Mutating a minibinder against competence protein TfoX

The surface this minibinder covers on Bacteroidota competence protein TfoX is mostly helical, with exposed isoleucine, phenylalanine and methionine side chains among charged and polar neighbours. The binder, 93 residues long, lays its first and fourth helices across it. Every structure and every gain or loss in binding described here is a computed prediction, with no measurement to confirm it.

Target sequence, possibly a single domain of the protein: MEELSKLPNIGKTLAEKLVLIGIENASQLRNTGTENVFIRLKTVDKDACINMLCAIEGAILGIRWHDLEKVRKEELKAFFRMTNIS

Starting binder: SSRERRLKIQEIILMLEALERFIRESVKPDDEGEEILKEIQEVMRKVVSGEIGKIVEEVKKIFEKVLKRVGEEERKAVKRLERLIIQAARELD

In silico complex, binder last:
Amino acid sequence: MEELSKLPNIGKTLAEKLVLIGIENASQLRNTGTENVFIRLKTVDKDACINMLCAIEGAILGIRWHDLEKVRKEELKAFFRMTNIS
Amino acid sequence: SSRERRLKIQEIILMLEALERFIRESVKPDDEGEEILKEIQEVMRKVVSGEIGKIVEEVKKIFEKVLKRVGEEERKAVKRLERLIIQAARELD
Repeated sequence: MEELSKLPNIGKTLAEKLVLIGIENASQLRNTGTENVFIRLKTVDKDACINMLCAIEGAILGIRWHDLEKVRKEELKAFFRMTNIS
Repeated sequence: SSRERRLKIQEIILMLEALERFIRESVKPDDEGEEILKEIQEVMRKVVSGEIGKIVEEVKKIFEKVLKRVGEEERKAVKRLERLIIQAARELD
């Protein structure tokens, strides 16, 4: 939990949810991958939102989610709309 | 492990339902679109009932049809969804 909270974009609430789905550190987060982590989050949090999806990606890359490449952010938005997780 | 299996089934169903909704909202109703929807529903029925043996092959066939019907912007998202479903299905087998 504390290691996850050291990552950008991941506050205490999101870190706790990640632990619930078996993601306890940055290595597990990175190895699992953004979209897969988000699908798992949806199984325990029906209100998982686009901001969480972007937050996970930024955390894996080590950047703030506002600094995500425009193309990648659009890909994540398309994935979010397709999975209808809102 | 029974719990882990149930959770993985839940993930697959969630993703297949998302694909079903995507097709209903993004594709004009025609015979191929209706066929794709029926195939998705049959795969979901099989996943729920535990008939896992051919799920990966059936999912691949469904996504072949879907990829022919989506634009460039949606193609990457569709391919990622396919990969996630197949990965989850293989973990059930």

In the starting model, binder helix 1 rests Glu11 and Met15 on target Ile39, Leu14 on target Lys42, Ala18 on target Thr83 and Phe22 on target Met82. Binder helix 4 covers target Ala78, Phe79 and Met82, while its Lys76 and Arg80 form salt bridges with target Glu75 and Glu35, respectively. Each mutation is made in the binder, on the best design so far, and is judged against that design.

1. With Ala18Gln, the binder is predicted to hold the target more loosely. The alanine, on helix 1, sits against target Thr83, whereas the glutamine yields no reliable docked structure. There may be too little room for a longer side chain, though no contacts are available to show it. The starting design stays.

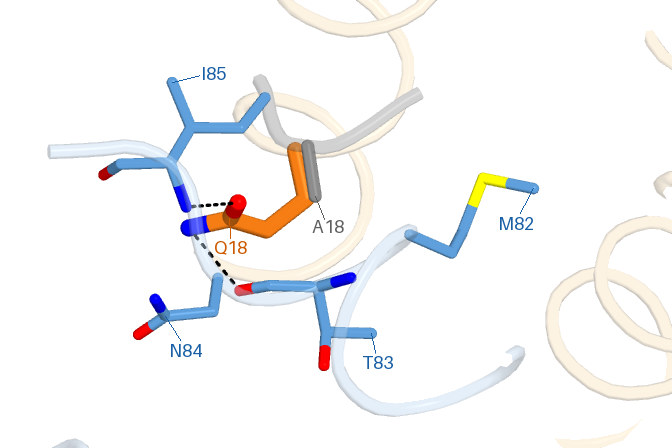
Ala18Gln beside target Met82, Thr83, Asn84 and Ile85, with the old side chain in gray, the new one in orange and the target's residues in blue. Each close-up shows one of several predicted models, with close polar atoms joined by dashes; some don't hold up in repeat predictions, and the text doesn't count them.

2. In a word, the prediction for Phe22Ile is worse. The phenylalanine, a turn further along helix 1, lies on target Met82, and the isoleucine variant cannot be placed with confidence. Aromatic rings pair well with methionine, and a shorter, branched side chain probably cannot cover it in the same way. Phe22 is retained.

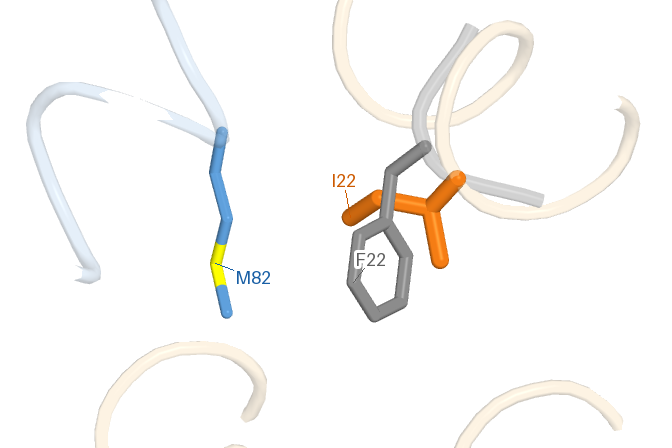
Phe22Ile next to target Met82.

3. With Glu11Ala installed, the model expects an equivalent binder. The glutamate leans on target Ile39, while the alanine only grazes that residue and target Thr43. Since most of the side chain can go at no evident cost, the glutamate seems to contribute little on balance. The mutation is not kept.

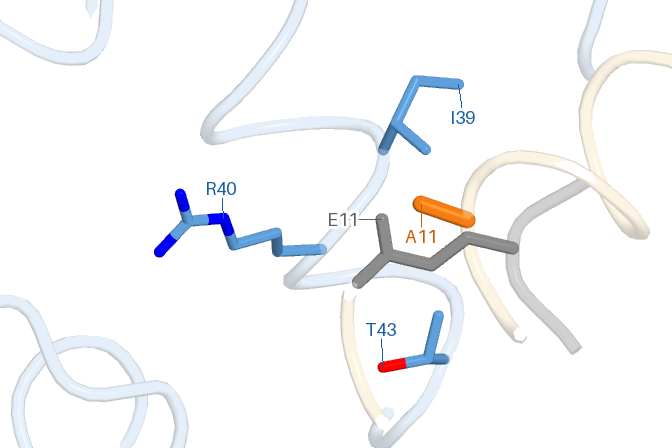
Glu11Ala with target Ile39, Arg40 and Thr43.

4. Against the best design so far, Glu11Gln likely ties on predicted binding. The neutral amide leaves target Ile39, lies along target Arg40 and hydrogen-bonds to both Arg40 and Asn36 of the target. Binder Leu14 shifts from target Lys42 to Ile39, and binder Lys76 loses its packing and salt bridge with target Glu75. The gains and losses may simply cancel, and the glutamate remains.

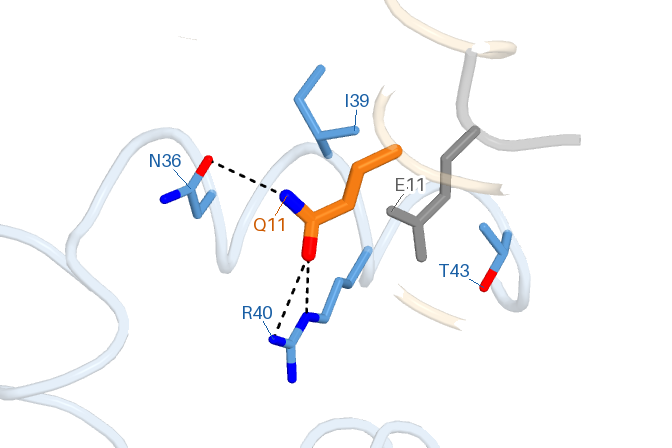
Glu11Gln among target Asn36, Ile39, Arg40 and Thr43.

5. Arg21Ser comes out of the calculation as a neutral change. The arginine, on helix 1, just brushes target Asn84, and the serine settles against the neighbouring Ile85 in the target's C-terminal tail. Neither length nor positive charge appears necessary here in this design, and the serine is not adopted.

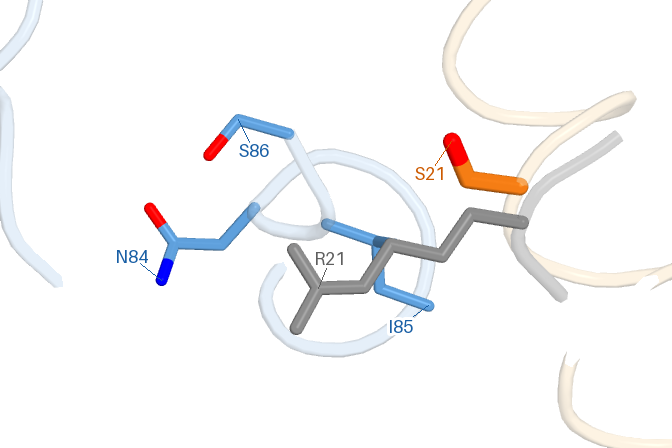
Arg21Ser near target Asn84, Ile85 and Ser86.

6. Carrying Arg21Tyr, the binder is essentially unchanged in predicted binding. The arginine's light contact with target Asn84 is little to lose, but the tyrosine variant has no trustworthy pose, so I cannot say where the ring goes. The tie is weak evidence that the position is tolerant, and Arg21 stays.

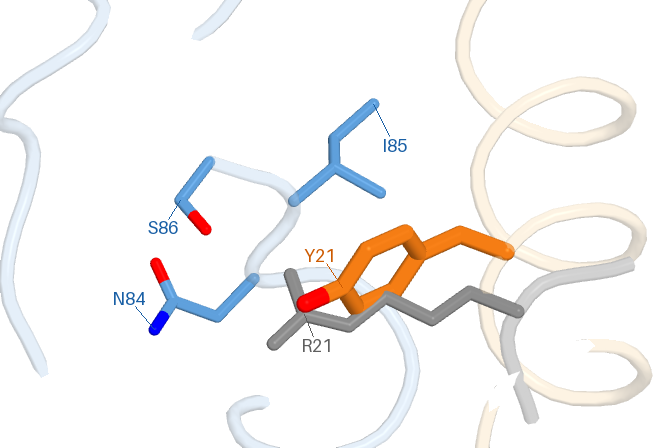
Arg21Tyr alongside target Asn84, Ile85 and Ser86.

7. With Glu11Gly, the binder is expected to bind much like the best design so far. Glycine removes the side chain that rests on target Ile39, and the modelled complex is too uncertain to read further. The result agrees with the alanine trial in suggesting that the glutamate is dispensable. We still have the starting sequence.

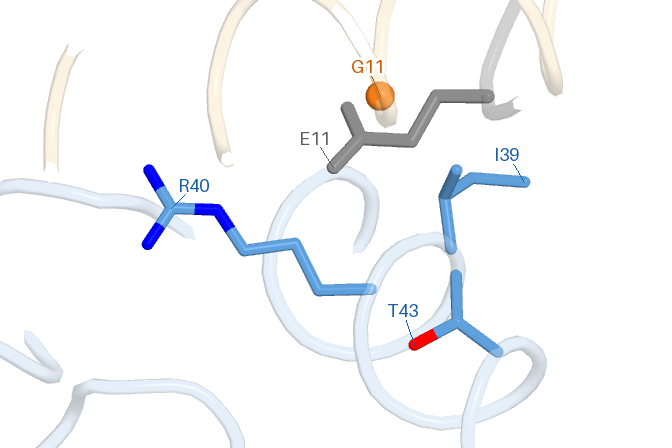
Glu11Gly opposite target Ile39, Arg40 and Thr43.

8. If I had to sum up the prediction for Ala18Gly, it would be far better. Where the alanine presses on target Thr83, the glycine only skims target Met82, Thr83 and Ile85, but its neighbours engage. Binder Leu14 picks up target Thr43, Leu19 makes a backbone-to-backbone hydrogen bond with target Met82, and Arg21 hydrogen-bonds to the backbone of target Ser86, although binder Leu81 lets go of Met82. Glycine usually costs a helix some stability, yet here removing a methyl group seems to let the partners sit closer, which also fits the poorer result with glutamine. Gly18 is carried forward.

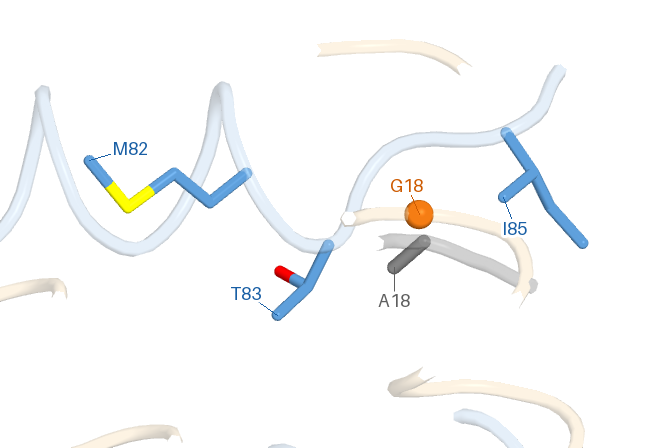
Ala18Gly facing target Met82, Thr83 and Ile85.

9. With Glu11Met installed, the prediction is for a superior binder. The methionine keeps the contact with target Ile39 and extends to Arg40, and binder Leu7 now meets target Thr43. A long, flexible, nonpolar side chain suits an isoleucine and the aliphatic stem of an arginine. That may explain the gain, since alanine and glycine lack the reach and glutamine is polar, though those were tried before Gly18 was present. Met11 joins Gly18 in the best design so far.

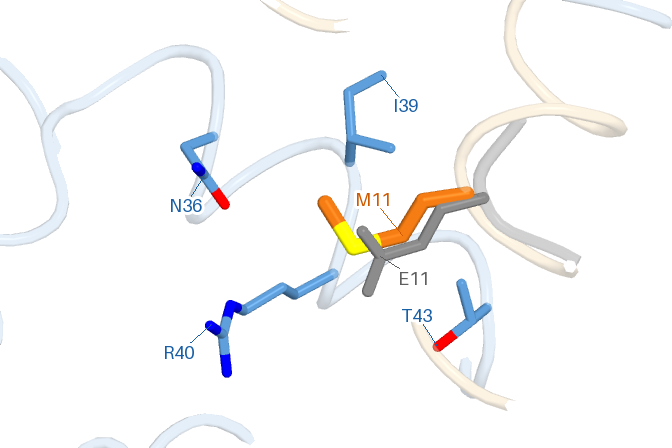
Glu11Met with target Asn36, Ile39, Arg40 and Thr43.

10. Gly71Pro likely ties with the best design so far on computed binding. The position lies in a binder loop, where neither residue makes lasting contact with the target. Elsewhere, binder Gln10 gains a contact with target Thr43, and the backbone hydrogen bond from binder Leu19 to target Met82 disappears. Any stiffening of the loop brings no visible benefit, so the proline is left out.

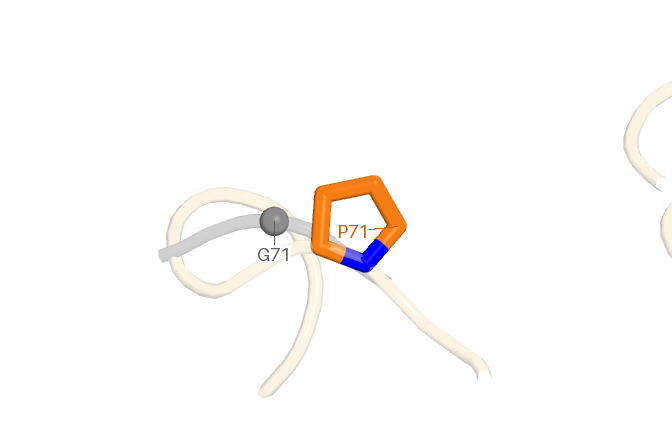
Gly71Pro, with no target residue close enough to be drawn.

11. Met15Leu is predicted to be a large setback. Both side chains reach target Ile39 from helix 1, but the surroundings change. Binder Leu81 loses target Phe79, and the Leu19 backbone bond to target Met82 goes. In exchange, binder Arg3 hydrogen-bonds to the backbone of target Leu20 and binder Glu17 touches target Ile85. Branched leucine may seat the helices differently from slender methionine, but the contacts do not fully explain so big a drop, especially as the same backbone bond is lost harmlessly in the previous trial. Met15 is retained.

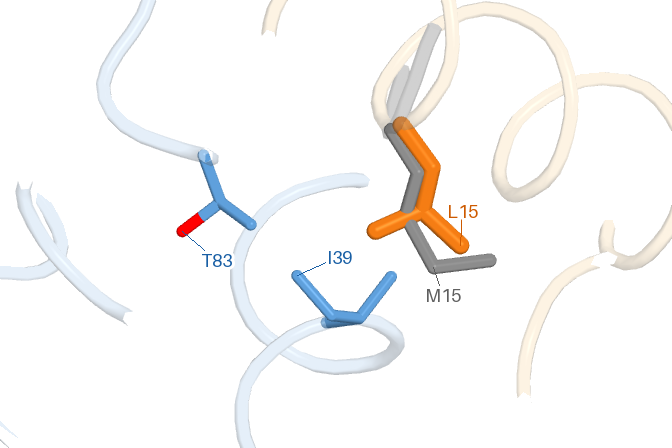
Met15Leu with target Ile39 and Thr83.

12. Carrying Ala77Tyr, the binder is severely impaired in predicted binding. The alanine, on helix 4, nestles among target Ala78, Phe79 and Met82, and with tyrosine no dependable complex emerges. A methyl group so closely surrounded probably occupies all the available space, so a ring would force the helices apart. The alanine stays.

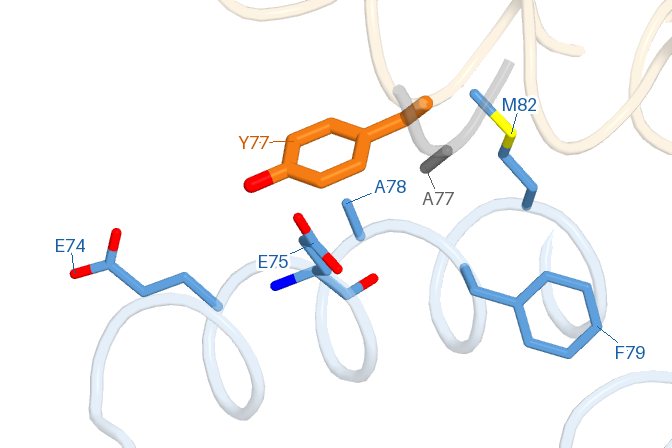
Ala77Tyr against target Glu75, Ala78, Phe79 and Met82.

13. With Leu19Glu, the binder is modelled as gripping the target far more loosely. The leucine's backbone hydrogen-bonds to that of target Met82, whereas the glutamate makes only glancing contact with that residue. Glutamate has the same backbone atoms, so the cause is presumably indirect: a charge in place of leucine may disturb the binder's own packing or sit badly near the methionine. The mutation is dropped.

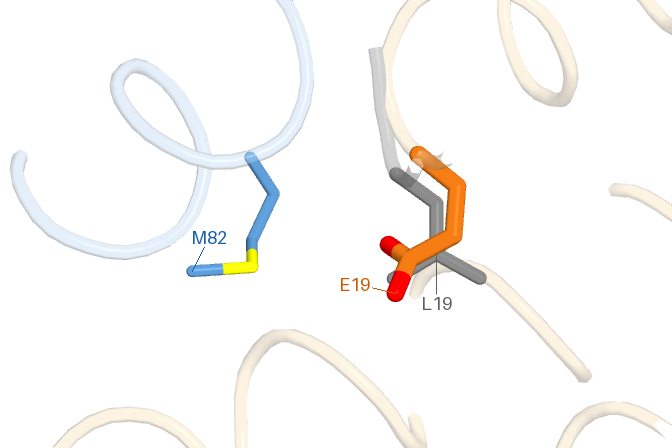
Leu19Glu near target Met82.

14. The one-word forecast for Leu14Gln is worse. The leucine lies across target Lys42 and Thr43. Glutamine keeps Lys42 and adds a hydrogen bond to the backbone of target Ile39, but gives up Thr43. The new bond apparently does not repay the lost nonpolar packing, perhaps because a backbone group within a helix usually has a partner already. Leu14 remains.

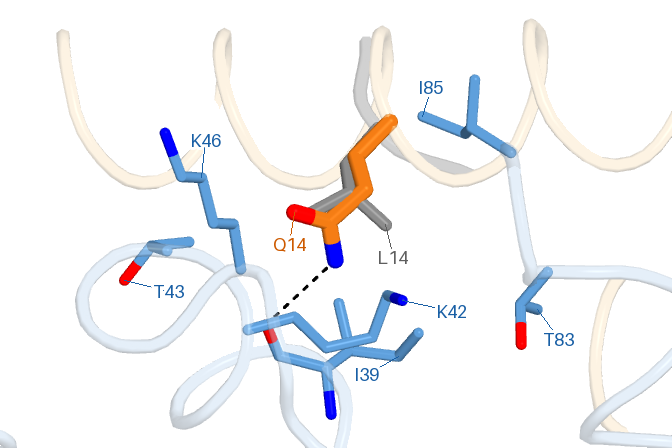
Leu14Gln with target Ile39, Lys42 and Thr43.

15. With Glu74Tyr installed, the binder is expected to prove superior. The glutamate, on helix 4, touches only target Met82, while the tyrosine spreads over target Ala78, Arg81 and Met82, with binder Ala77 giving up its own contact with Met82. The broad ring probably covers this stretch of helix better than a carboxylate can, and there is evidently room for it a turn away from position 77. Tyr74 is carried forward.

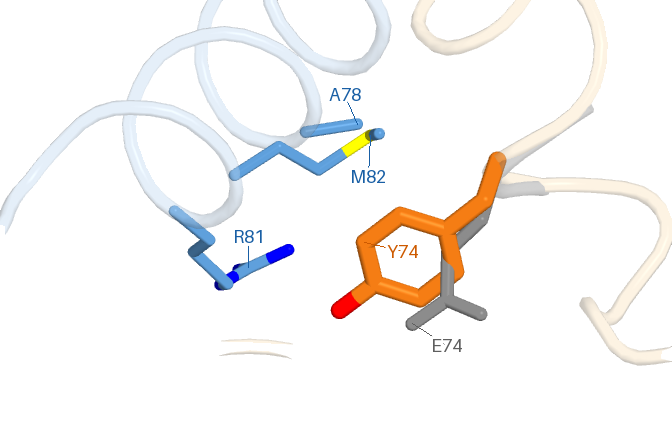
Glu74Tyr beside target Ala78, Arg81 and Met82.

16. Against the best design so far, Leu14Ile likely ties on predicted binding. The isoleucine lies on target Lys42 and Thr43, just as the leucine does. Taken with the glutamine result, this suggests that nonpolar character matters more here than where the side chain branches. The leucine is kept.

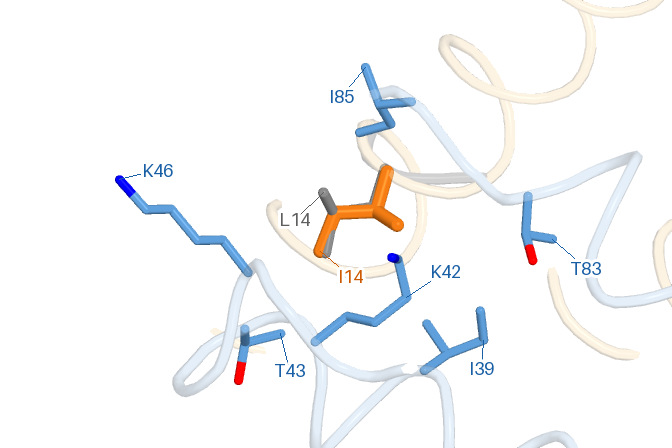
Leu14Ile with target Lys42 and Thr43.

The best design overall combines Glu11Met, Ala18Gly and Glu74Tyr. It is predicted to bind far better than the starting design, and its interface is modelled with confidence.

Final binder: SSRERRLKIQMIILMLEGLERFIRESVKPDDEGEEILKEIQEVMRKVVSGEIGKIVEEVKKIFEKVLKRVGEEYRKAVKRLERLIIQAARELD

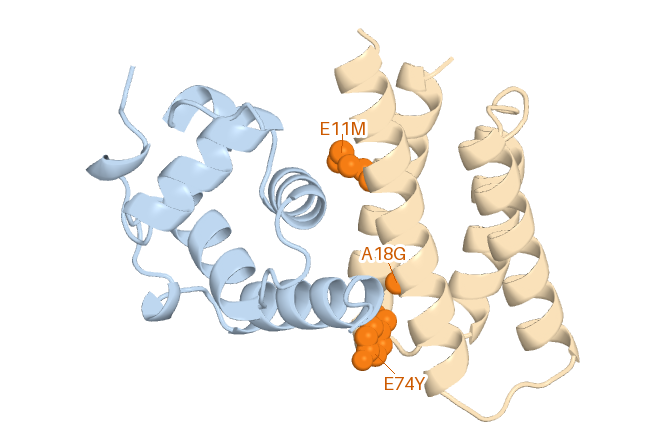
The whole final complex, with the target in pale blue, the binder in pale orange and the changes Glu11Met, Ala18Gly and Glu74Tyr as orange spheres.

For this target, the predictions favor nonpolar cover over two patches. On target Ile39, Arg40, Lys42 and Thr43, they favor methionine at binder positions 11 and 15, and leucine or isoleucine at 14. Around target Met82, they favor aromatic rings at binder positions 22 and 74, leucine at 19, and very small residues where the partners come closest, namely glycine at 18 and alanine at 77.

In the final model, binder Leu81 and Leu84 also rest on target Phe79, and binder Lys76 and Arg80 keep their salt bridges to target Glu75 and Glu35, though no trial mutates these positions. Binder position 21 and loop position 71 offer no predicted gain with the residues tried. The changes to avoid, going by the predictions, are added bulk at 18 or 77, branched replacements for Met15 or Phe22, and polar or charged side chains at 14 or 19.